Stepwise edits to a nanobody against an HxlR family regulator

The target is a DNA-binding transcriptional regulator of the HxlR family: MSPGHTDVTAQVTGAQVTDAQPVGADARVTAEGDPVIVCETPQDECGVRDVLDRLGDKWSVYVLVELTTGTLRFKELQRRIHGDVSQRMLTLTLRRLERDGLVQRTVHPTIPPQVEYELTAMGRSMSHLLRSLSEWSIAHRPAIADARRAYDASHPAS

The starting binder is a nanobody (VHH), numbered sequentially along its chain: QVQLQQSGGGLVQAGGSLRLSCAASGRLSDELVMGWFRQAPGKEREFVGGIEWLDGRTTYADSVRGRFTISRDDAKATVYLQMNSLKPEDTAVYYCATWTLVPGDGYDEGTLIWGQGTQVTVSS

Folding the sequences together gives this model.
């Protein structure tokens, strides 16, 4: 059996190499044959949870979206963001995104210095994922609504 | 209103070091940046570096990165510029300044305040 390939350390290296099952069956693949990508360590070694938390943060999404249009100064960015983000909140949001490598801050040596923000290559990649997620959501909203109605009809509240 | 008092400066041989100080009086807000500019003879004043008061984040011009270090003493409201590996092209009048971290899009929205300037001369 091929050793288990789960991410738990004991599971990653455990298991025999006996050949009781096909390699494809114990390799993590979907029914379509694509590799399954699983991050299950409690120490956050993969970082998918942090990425999903970033995508769920209201202001981070707005900043990433607006910066797809190009390089912006702080006040331009603030004016474009719906919901009247405060100066302090936008500052903290930009620092988080910069710390994660998604946004680049450039100081121009004018008098006084002017600061501009733009997406990094990684930030553009993240924005592409956001677009894909939005497209999926738009395409499946009617089916989700139908599934919810069907479920609620067969599971009425008391 | 904030007022800035500079000290330090002088003459030093190439490769040497100097430390400049800038003490602020008045109330400093978390949104202030304190920093340094310099003006060489016949040249326009240029940015050297700055430190954000909120969390101590520093930014440097490319021409001084790795050679100059900005630090602060919060209790004394003082910013220091440690200048190492000095070159003759670092010769200039050095100005301490404050401005607002997020002053909007332009100079007119910020409170740019200058110190009196101090001469740094680097001899070859």
């Amino acid at each position: 059996m091929s050793p288990g390939h789960t991410d738990v350390t004991a599971q990653v290296t455990g298991a025999q190499v006996t050949d009781a099952q096909p390699v494809g069956a114990d390799a993590r693949v979907t029914a379509e044959g694509d590799p399954v990508i699983v991050c299950e360590t409690p120490q956050d070694e993969c970082g998918v949870r942090d990425v999903l938390d970033r995508l769920g943060d209201k202001w981070s999404v707005y900043v990433l979206v607006e910066l797809t249009t190009g390089t912006l100064r702080f006040k331009e960015l603030q004016r474009r963001i719906h919901g009247d983000v405060s100066q302090r909140m936008l500052t903290l949001t930009l620092r988080r995104l910069e710390r994660d490598g998604l946004v680049q801050r450039t100081v121009h040596p004018t008098i006084p210095p002017q600061v501009e923000y733009e997406l990094t290559a990684m930030g553009r990649s993240m924005s592409h994922l956001l677009r894909s997620l939005s497209e999926w959501s738009i395409a499946h909203r009617p089916a989700i609504a139908d599934a919810r109605r069907a479920y609620d009809a067969s599971h009425p509240a008391s | 209103q904030v007022q800035l008092q500079q000290s330090g400066g002088g003459l030093v041989q190439a490769g040497g070091s100097l430390r400049l100080s800038c003490a602020a009086s008045g109330r400093l807000s978390d949104e202030l940046v304190m920093g340094w500019f310099r003006q060489a003879p016949g040249k326009e004043r240029e940015f050297v570096g700055g430190i954000e008061w909120l969390d101590g984040r520093t930014t440097y011009a490319d021409s001084v990165r790795g050679r100059f270090t900005i630090s602060r003493d919060d209790a004394k409201a003082t910013v220091y510029l440690q200048m190492n590996s000095l070159k003759p092209e670092d010769t200039a009048v050095y100005y301490c300044a404050t401005w607002t971290l997020v002053p909007g899009d332009g100079y007119d929205e910020g409170t740019l305040i200058w110190g009196q300037g101090t001469q740094v001369t680097v001899s070859s």

The site on the target spans an arginine-rich helical surface, strand residues including Arg105 and Val107, and a loop from Pro109 to Pro113. The binder's CDR loops and part of its framework face it. All structures and binding effects here are computed predictions, not experimental findings. Each step edits the parent sequence, meaning the best design so far.

The predicted effect of L112F on binding is detrimental. Leu112, in CDR3, only grazes the target's Ile111 and Pro112, and the variant cannot be placed reliably. A phenyl ring may be too bulky beside this loop.

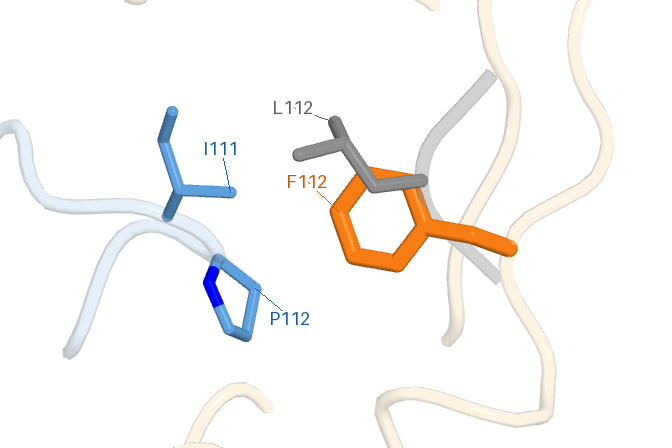
L112F near target Ile111 and Pro112, with the old side chain gray, the new one orange and target residues blue. Each close-up shows one of several predicted models, with close polar atoms joined by dashes; the discussion ignores those that don't recur across predictions.

With L54I+L101P+V102L+G104S, the binder is predicted to be on par with the parent sequence, which is retained. Of these positions, only CDR3 Val102 makes substantial contact in the parent, against the target's Phe74 and Gln87. The variant's placement is uncertain, so its contacts cannot explain the tie.

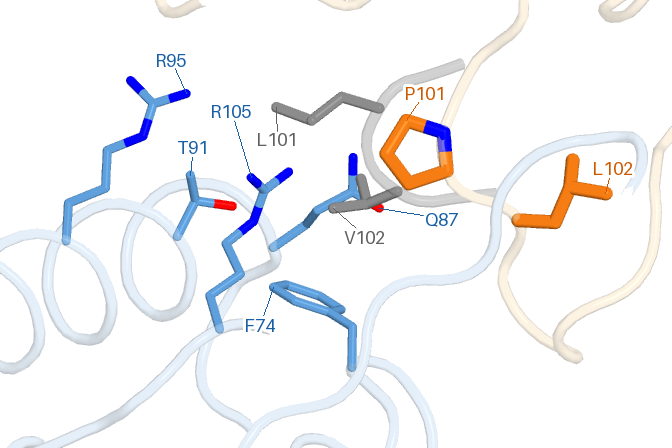
V102L and L101P overlaid on the earlier pose, near target Phe74, Gln87 and Thr91.

Owing to E31D+E52D+Y107L, the modelled complex weakens. In the parent, CDR1 Glu31 hydrogen-bonds to target Gln87, CDR2 Glu52 forms a salt bridge with Arg105, and CDR3 Tyr107 rests on Pro112. All the replacements are smaller, but no dependable pose shows which matters.

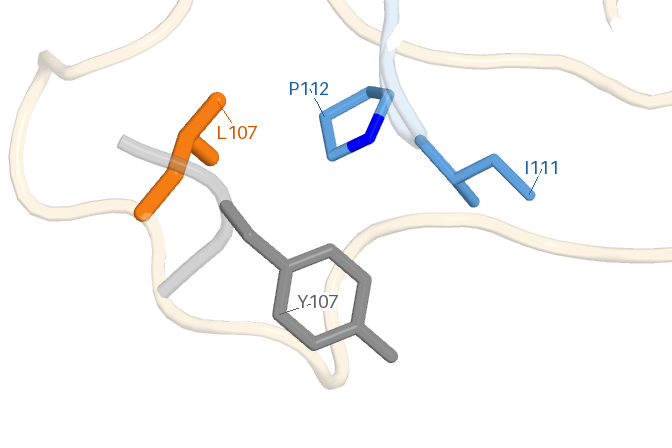
Y107L overlaid on the earlier pose, near target Ile111 and Pro112.

In the L54G+D105G variant, the predicted interaction is weakened, with no well-defined pose. CDR2 Leu54 only brushes target Arg88 in the parent, whereas CDR3 Asp105 has a salt bridge to Arg79 and a backbone hydrogen bond to Arg73. Glycine cannot supply that charge pairing.

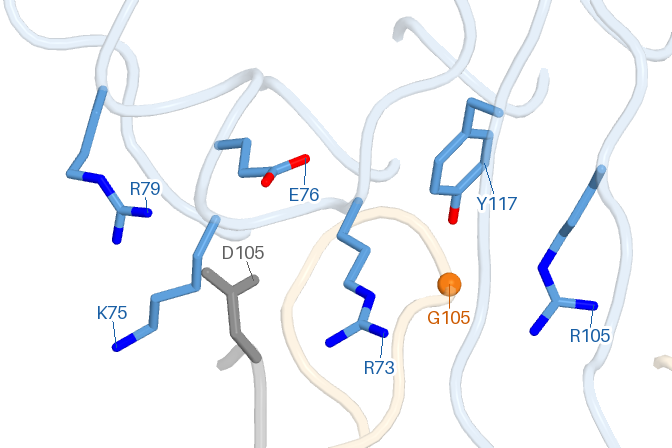
D105G from the paired edit, overlaid on the earlier pose near target Arg73 and Arg79.

The D105G form of the binder is expected to grip the target less tightly. Its pose is again unresolved, but this edit alone suffices for a loss. Removing the Arg79 salt bridge, or loosening CDR3 with glycine, could account for it.

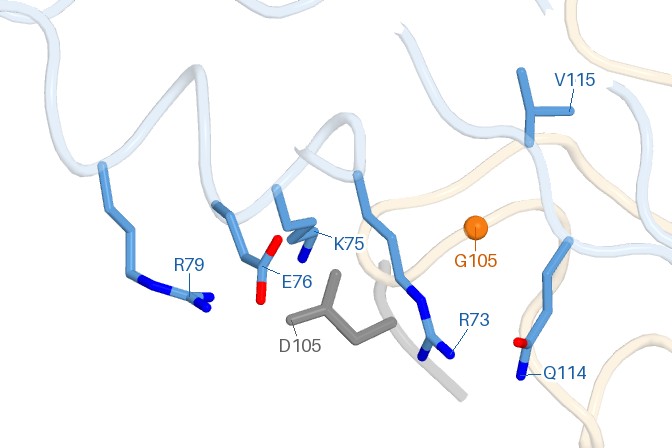
D105G alone, overlaid on the earlier pose near target Arg73, Lys75 and Arg79.

The computed effect of R57Y+T100D+G104D is favorable, and this variant becomes the parent sequence. CDR2 Arg57 pairs with target Glu98 but sits close to the like charges of Arg95 and Arg105. Tyr57 lies against both arginines and hydrogen-bonds to Glu98, plausibly relieving repulsion while keeping a polar link. In CDR3, Asp104 gains a salt bridge to target Lys75, which Val102 now also contacts, while Asp100 has no persistent partner. Binder Glu31 loses its hydrogen bond. The gain cannot be assigned to one edit.

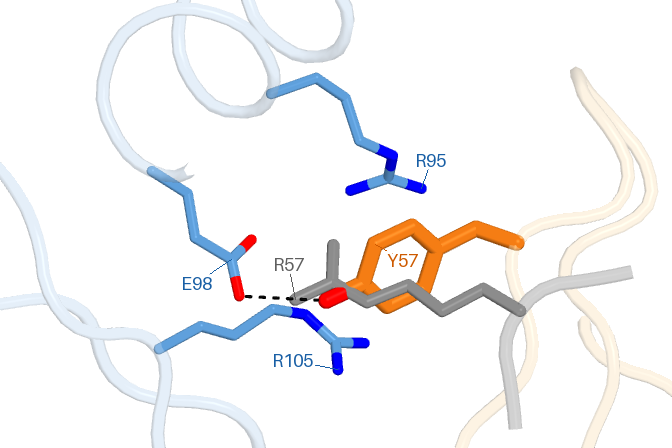
R57Y beside target Arg95, Glu98 and Arg105.

E31L+Y57K+D105W gives a predicted binder much poorer than the parent sequence, with no trustworthy placement. Lys57 returns positive charge beside the target's arginines, Trp105 removes the acid paired with Arg79, and Leu31 puts a nonpolar group by Gln87. Any of these could contribute.

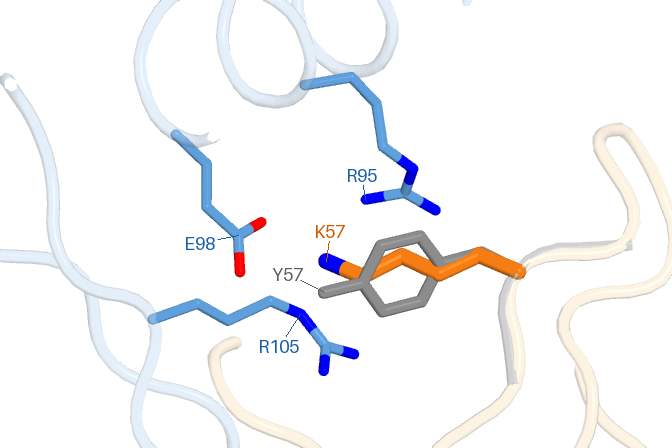
Y57K overlaid on the earlier pose, near target Arg95, Glu98 and Arg105.

Owing to Y57S+V102I, the modelled complex weakens sharply and its pose becomes uncertain. Serine keeps a hydroxyl but probably cannot reach target Glu98 or cover the arginines as Tyr57 does. Ile102 also adds bulk where valine meets target Phe74, Lys75 and Gln87.

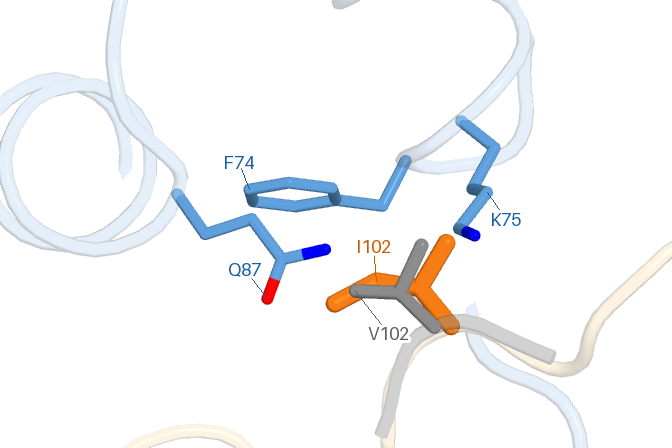
V102I near target Phe74, Lys75 and Gln87.

In the E31H+E52Q+P103E variant, the computed interaction is weakened. His31 hydrogen-bonds to target Gln87, and CDR3 Glu103 remains peripheral. Gln52 keeps only a hydrogen bond to Arg95, where Glu52 has salt bridges to target Arg95 and Arg105. The lost charge is a plausible cause.

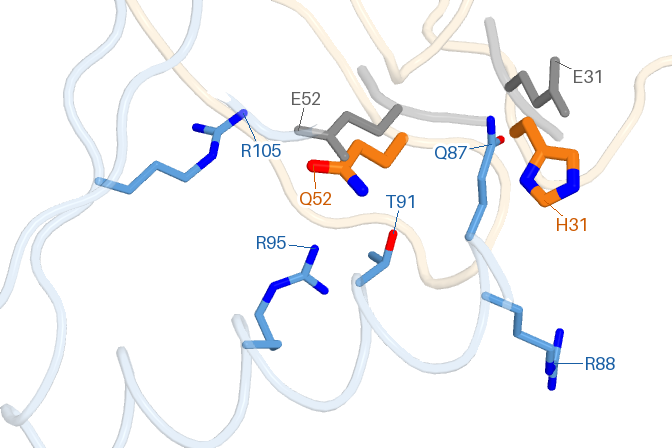
E52Q and E31H near target Gln87, Arg95 and Arg105.

The E52P+Y57V+T59V form is predicted to grip far less tightly, and no reliable pose emerges. These CDR2 edits remove the acid at 52, the Tyr57 hydroxyl that meets target Glu98, and the Thr59 hydroxyl that meets Arg105. Nonpolar replacements seem poorly matched to this charged surface, and proline may distort the loop.

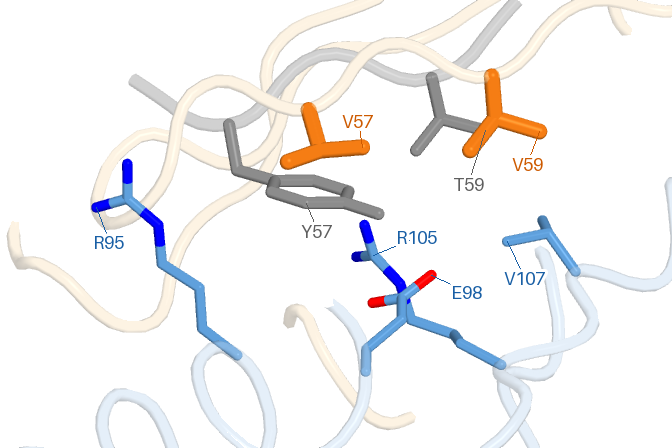
Y57V and T59V near target Arg95, Glu98, Arg105 and Val107.

The predicted effect of L101F is neutral, and the parent sequence stays. CDR3 Leu101 skims target Gln87 and Thr91, while Phe101 settles against Phe74. The new aromatic contact brings no evident benefit.

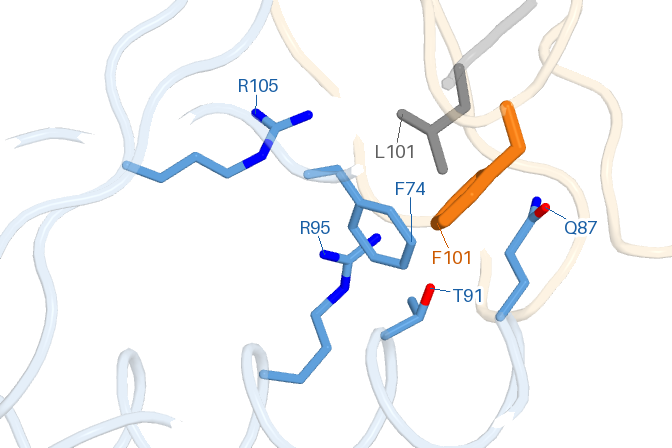
L101F near target Phe74, Gln87 and Thr91.

L101R+V102G yields a predicted improvement over the parent sequence and is carried forward. Arg101 hydrogen-bonds to target Thr91, which leucine cannot do. Gly102 gives up valine's contacts with Phe74 and Gln87, and binder Asp104 loses its salt bridge to Lys75. Glycine may give the arginine room to reach its partner, but the edits are not separated.

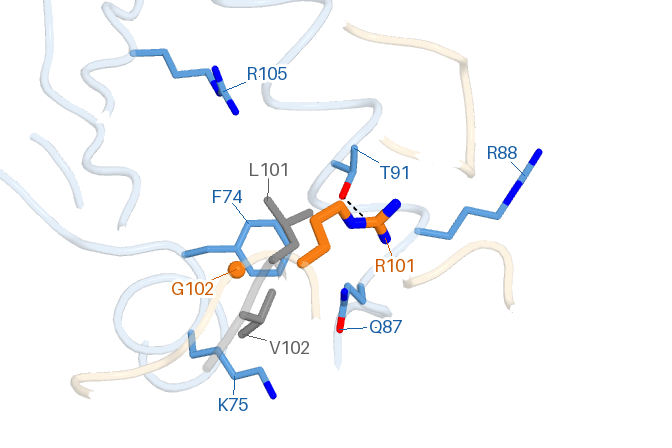
L101R and V102G near target Phe74, Lys75, Gln87 and Thr91.

Owing to Y107S, the modelled complex strengthens, and the variant becomes the parent sequence. Tyr107 lies against target Ile111 and Pro112, whereas Ser107 has no lasting contact. Binder Leu112 now rests against Ile111, so removing the ring may let CDR3 fit the loop better. The earlier leucine at 107 came with other edits and does not test this idea.

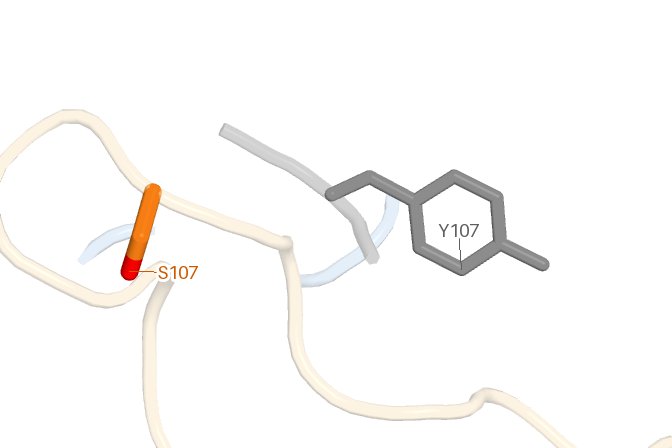
Y107S, with the old binder overlaid on the new pose and no target residue near enough to draw.

In the Y57W+D105A variant, the predicted interaction is greatly weakened. Trp57 contacts target Thr91, Arg95 and Arg105 but loses the hydrogen bond to Glu98, suggesting that an aromatic ring is not enough. Ala105 meets target Glu76, where Asp105 by now only grazes Lys75. Binder Asp104 gains a salt bridge to Arg79, while CDR1 Asp30 loses its own to Arg88.

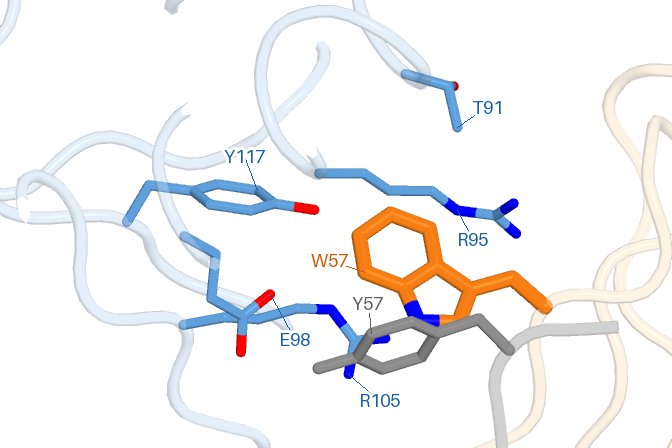
Y57W among target Thr91, Arg95, Glu98 and Arg105.

The D55Q form is expected to grip far less tightly and cannot be positioned with confidence. CDR2 Asp55 forms a salt bridge with target Arg95 in the parent. Glutamine is neutral and longer, so this isolated edit suggests that a short acid matters here.

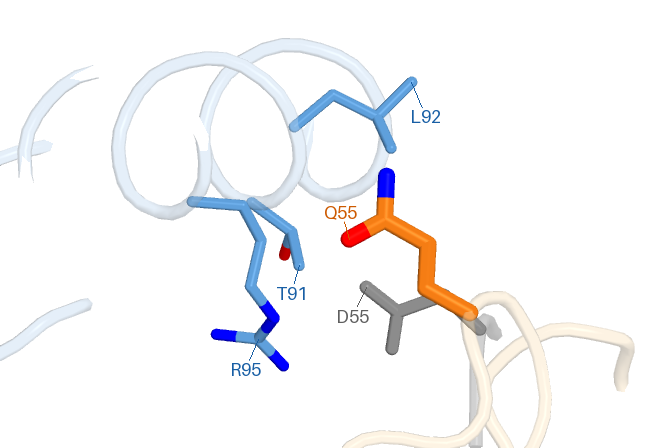
D55Q overlaid on the earlier pose, near target Thr91, Leu92 and Arg95.

The computed effect of D30F+Y57L is detrimental. Phe30 trades the salt bridge with target Arg88 for a glancing contact with Gln87. Leu57 still lies against Arg95 and Arg105 but cannot hydrogen-bond to Glu98. New contacts from binder Asp104 to Glu76 and Arg79 apparently do not compensate.

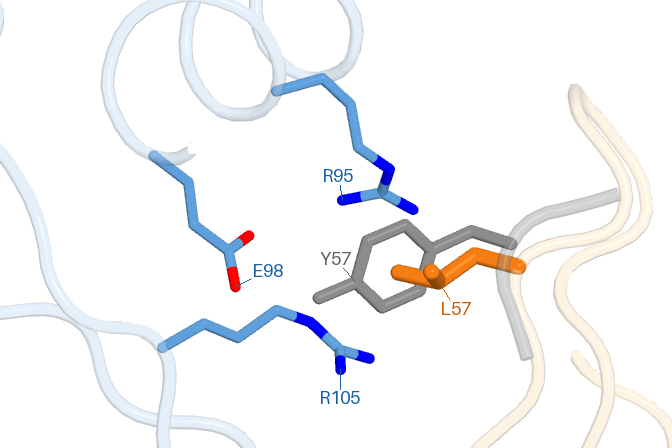
Y57L beside target Arg95, Glu98 and Arg105.

E31S+E52D+P103A+L112V produces a predicted binder better than the parent sequence, and it is kept. Asp52 holds the salt bridge to target Arg95 but not that to Arg105, and Val112 keeps Pro112 but releases Ile111. Ser31 and Ala103 make only light contacts, while binder Arg101 gains a hydrogen bond to Gln87. The contacts do not clearly explain the gain, and E52D also appears in an earlier losing combination.

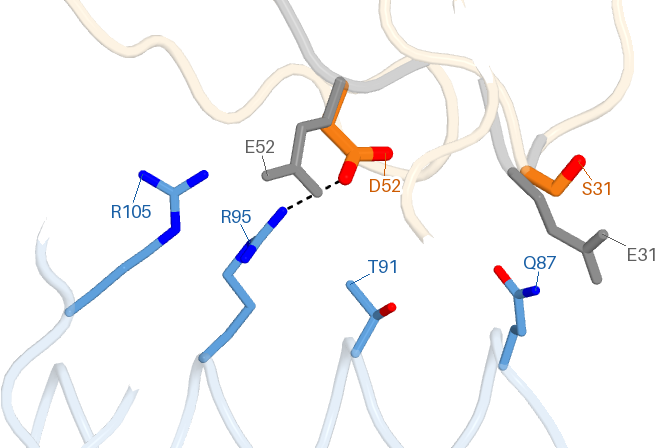
E52D and E31S near target Gln87, Arg95 and Arg105.

This last variant is the best overall, with a confidently modelled interface and far better predicted binding than the start: QVQLQQSGGGLVQAGGSLRLSCAASGRLSDSLVMGWFRQAPGKEREFVGGIDWLDGYTTYADSVRGRFTISRDDAKATVYLQMNSLKPEDTAVYYCATWDRGADDGSDEGTVIWGQGTQVTVSS

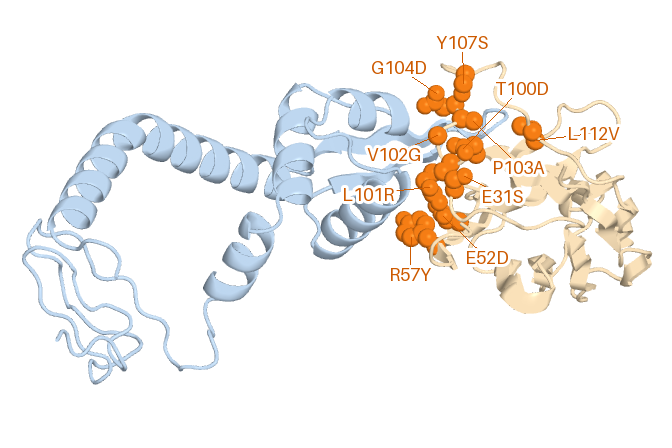
The final complex, with the target pale blue, the binder pale orange and side chains that differ from the start as orange spheres.

The predictions favor acids facing the target's helical arginines: binder Asp55 and an acid at 52 for Arg95, and Asp30 for Arg88. Tyrosine suits position 57, covering Arg95 and Arg105 while hydrogen-bonding to Glu98; every variant replacing it fares worse, although each carries other edits. Binder Thr59 supplies a hydroxyl for Arg105, and Leu54 lies against Arg88, Thr91 and Leu92. Arg101, introduced with Gly102, reaches target Gln87 and Thr91 despite the nearby charge of Arg95.

The target's Pro109 to Pro113 loop is held mainly by hydrophobic contacts from binder Phe37, Arg45, Phe47, Trp99 and Trp114, none of them varied here, along with Val112. Nearby, the predictions favor serine over tyrosine at binder position 107. They argue against phenylalanine at 112, glycine at 105, positive charge at 57, and neutralizing the CDR2 acids.